User: How does a nanobody grip a surface where exposed aromatic and aliphatic side chains lie among charged ones? The target is an MmcQ/YjbR family DNA-binding protein from Eubacteriales.

Target: MTGRELTGLCLTWPDAYEDYPFGDEWAVLRHRGTHKIFAMVFEREGKLLMNLKCEPMQAEFWRKVHPQVTPGYHMNKTHWNTIDVNGGLEEETLRGMIDHSWELTAPRERRKSR

Starting nanobody: ELQLVESGGGLVQAGGSLTVSCAASGRTSSIHPMAWSRQAPGKERELVAGIENSGKTVYADTVKGRFTISRDNAKNTLYLQMNSLKPEDTAMYYCAAMTRTSSPRGAFYTYWGQGTQVTVSG

Folding the sequences together gives this model.
């Protein structure tokens, strides 16, 4: 999967748009209404990486289960993970993580309660 | 709606064993990652053990070699076998499931049970 393909995937979420506040190297995916970030797409050391927001207990679970998931790069490490997108993670798992981040950053009235 | 109900908690002597169970009901047709966490009085909730869709398991360092997570997909039940229990294992034990059914695109949303108390004396 390329960075353009990954950014294109993220844009299929409701009200998503891409932004480049740091130049071409980092695509930032935001909610249109609030402009909150739900994903960041970038390359580092030849790897396609993505930052996603995650509830802290679930984040710890993913990091322990998947070597492709590490504490958020240049993000709050309690609430954000970095994913090695082409590191062998199943696409279904990746899509679930994207949507989890999208829901956590969506306006409160659209979030699921516990 | 996915529901999680823990059971099997109780009082046990140090060095003893106990199994806690978590029965899942409702939207159980999908395989989803599950975990046990625990919270002792005055402490933060911590991940104890987890099992992902492939059956791969993970454990907190404090329980490795003593605790075993497993699940029975036919019964939709998650288990935690706890051996060589210590007083510091005393906590409320919570079942969690990260199901994809809570959003239009199938997010991993965390559902929690009510918990079951494990008390290790002596």
């Amino acid at each position: 999967m390329t960075g353009r393909e990954l950014t294109g995937l993220c844009l299929t979420w409701p009200d998503a748009y891409e932004d480049y506040p740091f130049g071409d190297e980092w695509a930032v995916l935001r909610h249109r209404g609030t402009h909150k970030i739900f994903a960041m797409v970038f390359e580092r050391e030849g790897k396609l990486l993505m930052n996603l927001k995650c509830e802290p207990m679930q984040a710890e679970f993913w990091r322990k289960v998947h070597p492709q998931v590490t504490p958020g790069y240049h993000m709050n490490k309690t609430h954000w993970n970095t994913i090695d997108v082409n590191g062998g993670l199943e696409e279904e798992t990746l899509r679930g993580m994207i949507d989890h981040s999208w829901e956590l950053t969506a306006p409160r009235e659209r979030r699921k309660s516990r | 709606e996915l529901q999680l109900v823990e059971s099997g908690g109780g009082l046990v002597q140090a060095g003893g064993s106990l199994t806690v169970s978590c029965a899942a009901s409702g939207r159980t047709s999908s395989i989803h990652p599950m975990a046990w966490s625990r919270q002792a009085p005055g402490k933060e909730r911590e991940l104890v053990a987890g099992i992902e869709n492939s059956g791969k398991t993970v454990y907190a360092d404090t329980v490795k070699g003593r605790f075993t997570i497993s699940r029975d997909n036919a019964k939709n039940t998650l288990y935690l076998q706890m051996n060589s229990l210590k007083p510091e294992d005393t906590a409320m034990y919570y079942c969690a499931a990260m199901t994809r059914t809570s959003s239009p695109r199938g997010a991993f949303y965390t559902y929690w049970g009510q918990g079951t108390q494990v008390t290790v004396s002596g």

Reply: It has to cover the nonpolar patch around target M57, F61, W62 and V65 while leaving nearby polar groups with partners. Numbering is sequential along each chain, with no antibody scheme. However plausible, the structures and binding effects here are predictions, not measurements.

User: Each step is compared with the reference, the best design so far. What does P33V do in CDR1 of the starting binder?

Reply: P33 rests against target F61 and W62. The mutation leaves predicted binding about the same, so the reference stands. Valine keeps the F61 contact, suggesting that another compact nonpolar residue can serve.

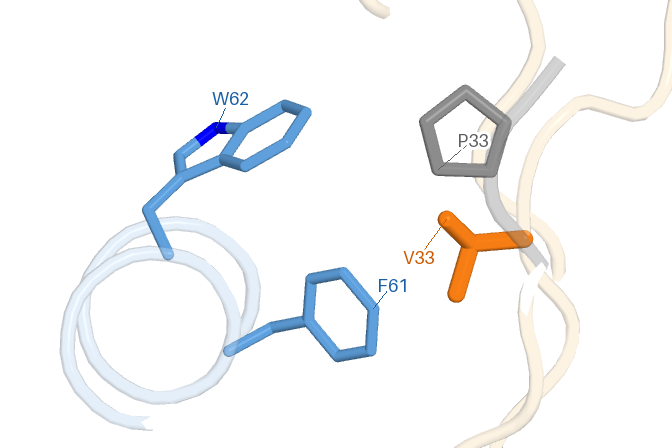
P33V beside target F61 and W62, with the old side chain gray, the new one orange and the target blue. Here and below, any dashes link polar atoms that lie close in one sampled model; the text counts only contacts that most of the models share.

User: And G50R, in CDR2?

Reply: G50 only grazes target F61. The variant is predicted to bind more weakly. It has no reliable pose, but arginine probably needs more room than this position offers.

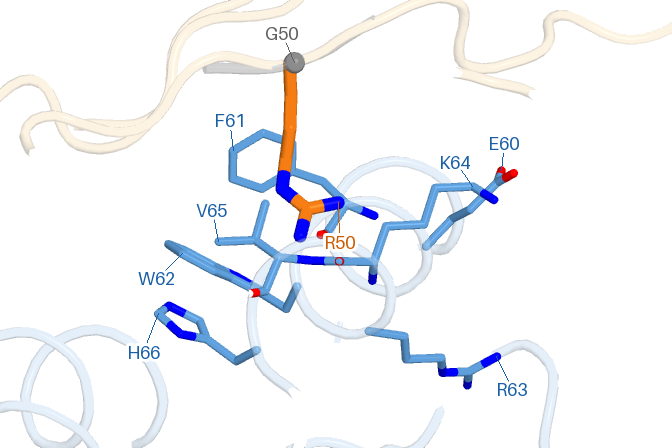
G50R laid onto the reference pose, with target E60 through H66.

User: What about S102M, in CDR3?

Reply: S102 has no consistent contact with the target. Predicted stability hardly changes, and serine stays. Methionine finds no steady partner either, which likely explains the indifference.

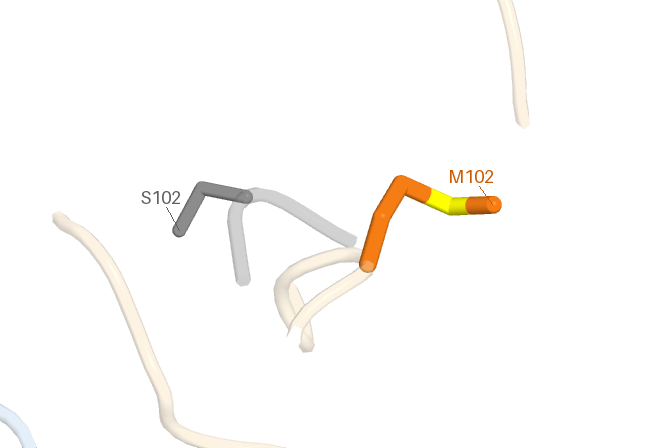
S102M, with the old binder laid onto the new pose and no target residue near enough to draw.

User: How does M98Q fare?

Reply: M98, in CDR3, lies against target Q58 and F61. Glutamine is predicted to destabilize the complex. Its placement is uncertain, though an amide would plausibly give up water here with little in return from the aromatic surface.

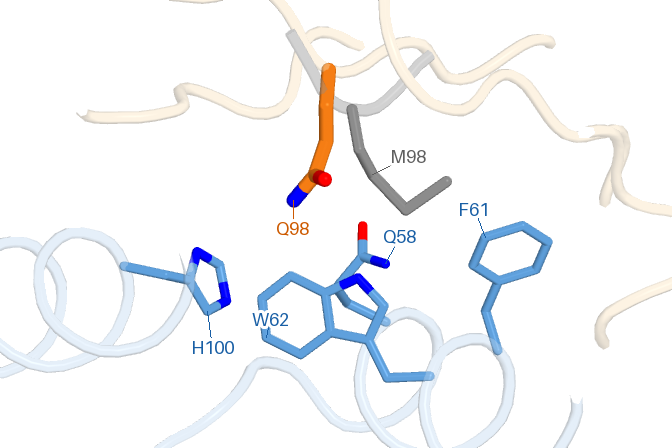
M98Q with target Q58, F61, W62 and H100.

User: What if E52D and R105Y come together?

Reply: E52 in CDR2 contacts target F61 and V65, while R105 in CDR3 lies along target W13 and D99. The double mutant is predicted to bind more tightly and becomes the reference. D52 only brushes its neighbors. Y105 keeps the arginine's partners, reaches target R95 and hydrogen-bonds to target T12. Packing extends elsewhere, although binder R100 loses its salt bridge to target E92. A ring beside tryptophan is an attractive explanation, but neither mutation is tested alone.

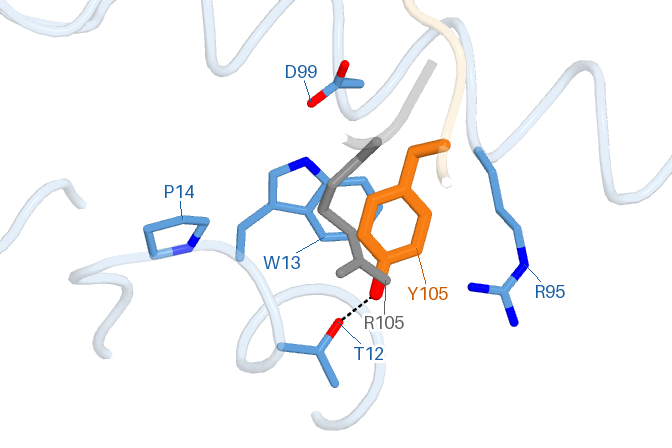
R105Y with target T12, W13, P14, R95 and D99.

User: On that reference, what do A107G and T110N do together?

Reply: Both sit in CDR3. A107 touches target D99 and H100, with a backbone hydrogen bond to D99. T110 hydrogen-bonds to target E55 and Q58 and leans on M57. The pair is predicted to destabilize the complex greatly and is dropped. No dependable pose emerges, and this step cannot divide the blame.

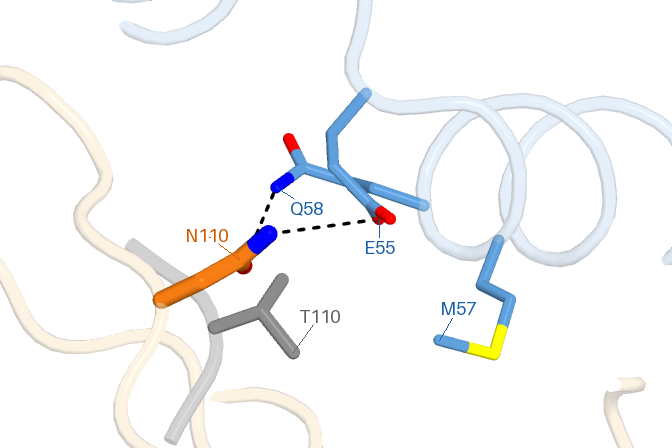
T110N, one of the paired mutations, with target E55, M57 and Q58.

User: And Y109K, in the same loop?

Reply: In this reference, Y109 just skims target Q58. With lysine, the binder is predicted to bind more weakly. K109 contacts target R114 and hydrogen-bonds to its backbone, but binder F108 loses a backbone hydrogen bond to target Q58, and binder M98 and A107 lose some packing. The cost may lie in those changes along the loop.

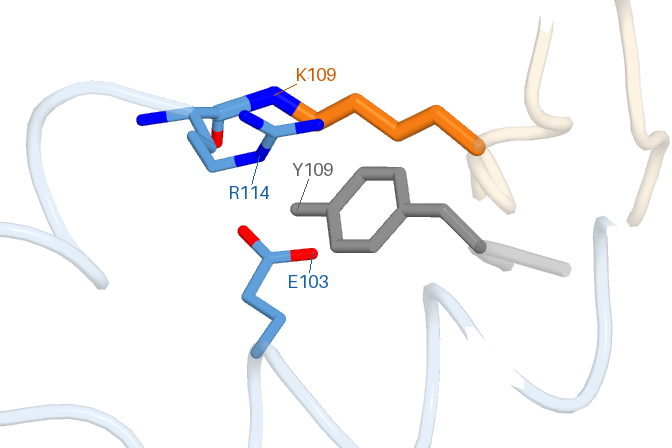
Y109K with target E103 and R114, the old binder laid onto the new pose.

User: What happens next door with F108N?

Reply: F108 nestles against target W62 and G96, and its backbone hydrogen-bonds to target Q58 and H100. The mutant is predicted to bind far more weakly. It cannot be placed with confidence, but a small polar amide is presumably a poor substitute for a ring covering nonpolar surface.

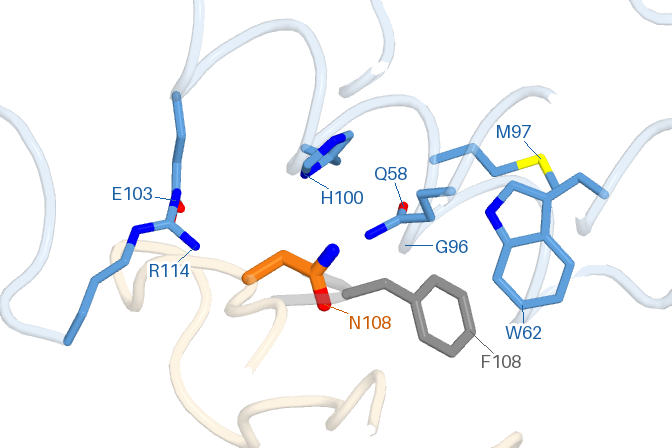
F108N laid onto the reference pose, with target residues including Q58, W62, G96 and H100.

User: How about A107Q?

Reply: A107 holds its methyl group near target D99 and H100. Glutamine is predicted to destabilize the complex severely. Without a trustworthy pose, the reason is conjecture: the loop may pass too close to the target helix for a long side chain.

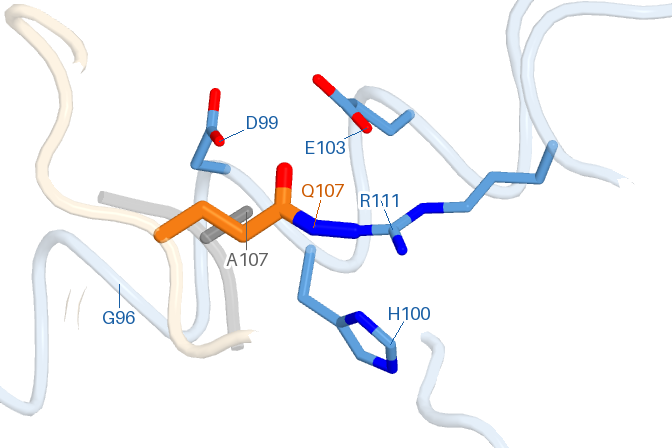
A107Q with target G96, D99, H100, E103 and R111.

User: What does M98I do?

Reply: M98 now touches target M57, Q58 and F61. Isoleucine is predicted to stabilize the complex greatly, and it joins E52D and R105Y in the reference. It keeps those partners and adds target W62, while binder F108 reaches target M97. A branched, less flexible hydrocarbon probably fits this patch more snugly, and a preference for nonpolar residues would also account for the glutamine result.

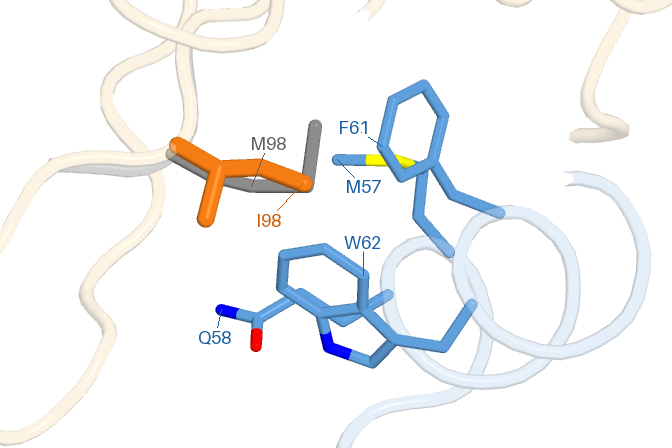
M98I with target M57, Q58, F61 and W62.

User: Back in CDR1, what about P33W?

Reply: Here P33 contacts target F61. The variant is predicted to bind much more weakly. Tryptophan spreads over target F61, W62 and V65, and binder Y109 gains a hydrogen bond to target E103, but binder T110 comes away from target M57. The bulky ring may shift how the binder sits, so extra contacts need not mean a better fit.

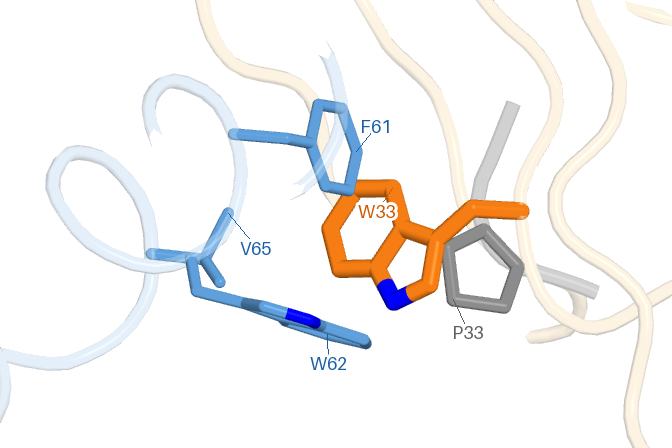
P33W with target F61, W62 and V65.

User: And A107G by itself?

Reply: A107 currently rests on target D99. With glycine, the binder is predicted to bind far more tightly, making this the new reference. G107 only lightly touches target G96 and D99, so the contacts do not explain the gain. Removing the methyl may relieve crowding or allow a more favorable backbone turn, either of which fits the trouble with glutamine.

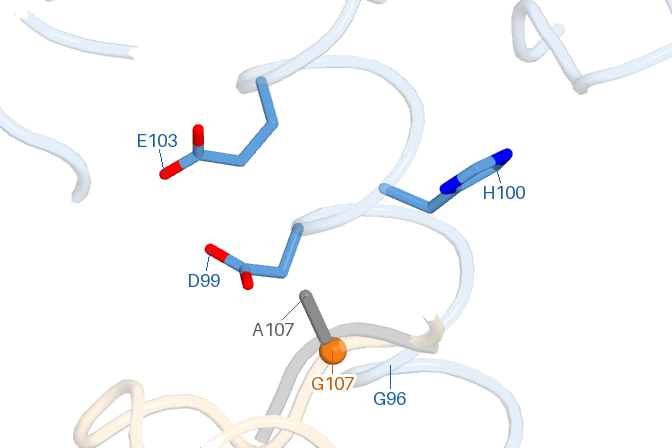
A107G with target G96, D99, H100 and E103.

User: Then what does T110N do as a single mutation?

Reply: T110 still hydrogen-bonds to target E55 and Q58 and touches M57. Asparagine is predicted to destabilize the complex sharply. It keeps both polar partners but loses M57, and binder Y59 loses its backbone hydrogen bond to target K64. Threonine's methyl group therefore seems to matter. T110N may also explain the earlier loss when paired with A107G, although that background differs.

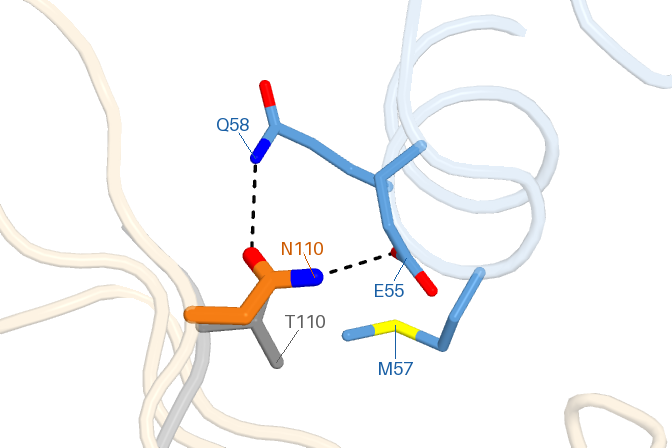
T110N with target E55, M57 and Q58.

User: What about T101S, also in CDR3?

Reply: T101 lies against target R114. The serine variant is predicted to bind far more weakly. S101 hydrogen-bonds to that arginine instead, while binder S103 loses its hydrogen bond to target D99. Threonine's branch may help hold the loop in shape, though these modest changes only partly explain so large an effect.

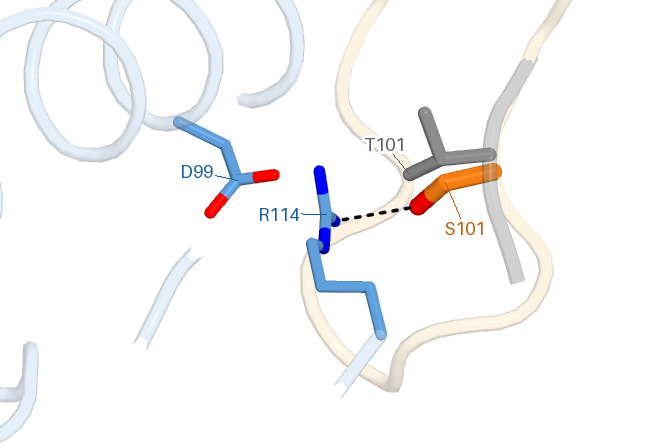
T101S with target D99 and R114.

User: How do G50R and T110L fare together?

Reply: G50 makes glancing contact with target F61, and T110 engages target E55, M57 and Q58. Together the mutations are predicted to destabilize the complex heavily, and no reliable pose results. Leucine cannot make threonine's side-chain hydrogen bonds, and arginine is already unfavorable alone, so both could contribute.

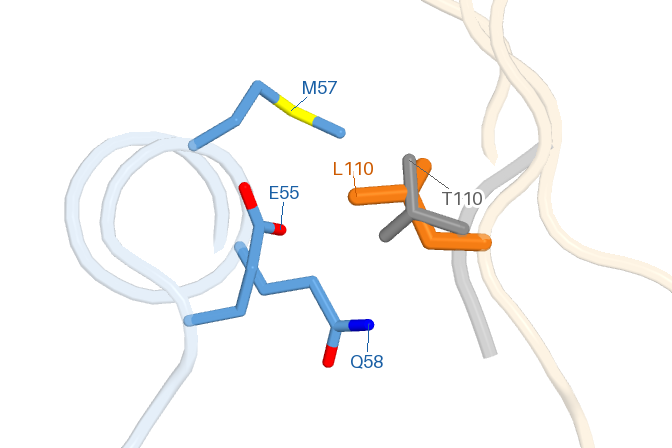
T110L laid onto the reference pose, with target E55, M57 and Q58.

User: What does Y109K do on the present reference?

Reply: Y109 now leans on target R114. This time predicted binding is essentially unchanged, and tyrosine stays. K109 scarcely reaches target Q58, and the earlier losses along the loop do not recur. Perhaps the loop tolerates lysine better with I98 and G107 in place.

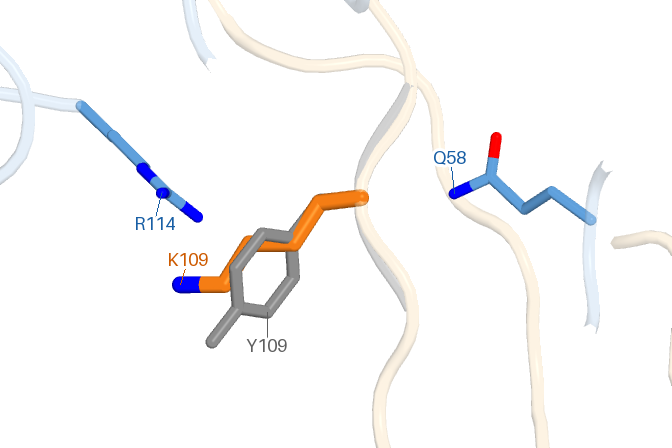
Y109K with target Q58 and R114.

User: And T110Q?

Reply: T110 bridges target E55 and Q58 while resting on M57. With glutamine, the binder is predicted to bind much more weakly. Q110 keeps M57 and Q58 but loses the hydrogen bond to E55. Despite some new packing elsewhere, binder L47 and Y59 lose backbone hydrogen bonds, and binder I98 leaves target F61. The longer side chain probably nudges the interface out of register.

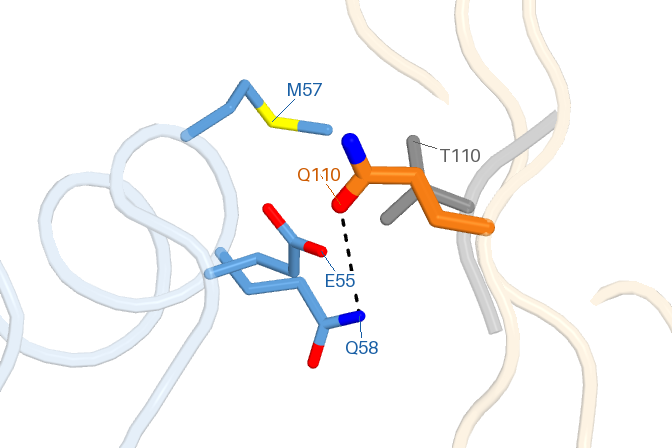
T110Q with target E55, M57 and Q58.

User: Which design is best overall?

Reply: The one carrying E52D, M98I, R105Y and A107G, which is predicted to bind far more tightly than the start and has a confidently modelled interface.

Final nanobody: ELQLVESGGGLVQAGGSLTVSCAASGRTSSIHPMAWSRQAPGKERELVAGIDNSGKTVYADTVKGRFTISRDNAKNTLYLQMNSLKPEDTAMYYCAAITRTSSPYGGFYTYWGQGTQVTVSG

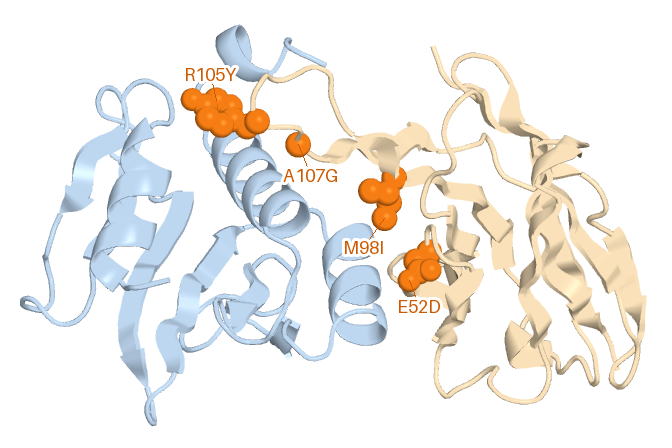
The final complex, with the target pale blue, the binder pale orange and the side chains that differ from the start as orange spheres.

User: So what does this target want from a binder?

Reply: The predictions favor closely fitted nonpolar cover for target M57, F61, W62 and V65. On the binder, that means branched isoleucine at 98 and an aromatic ring at 108, supported by L47, V58 and W112. Tyrosine at 105, beside target W13, is favored in combination with aspartate at 52.

They also favor threonine at binder 110, the only residue tried there that is seen to combine hydrogen bonds to target E55 and Q58 with contact to M57, and threonine at 101, against target R114. Where space seems tight, small binder residues do best: glycine at 50 and 107, and proline or valine at 33. Position 102 tolerates methionine, while lysine at 109 depends on the background.

The changes to avoid, by these predictions, are bulk at binder 33, 50 or 107, polar amides at 98 or 108, and even conservative-looking replacements of the threonines at 101 and 110.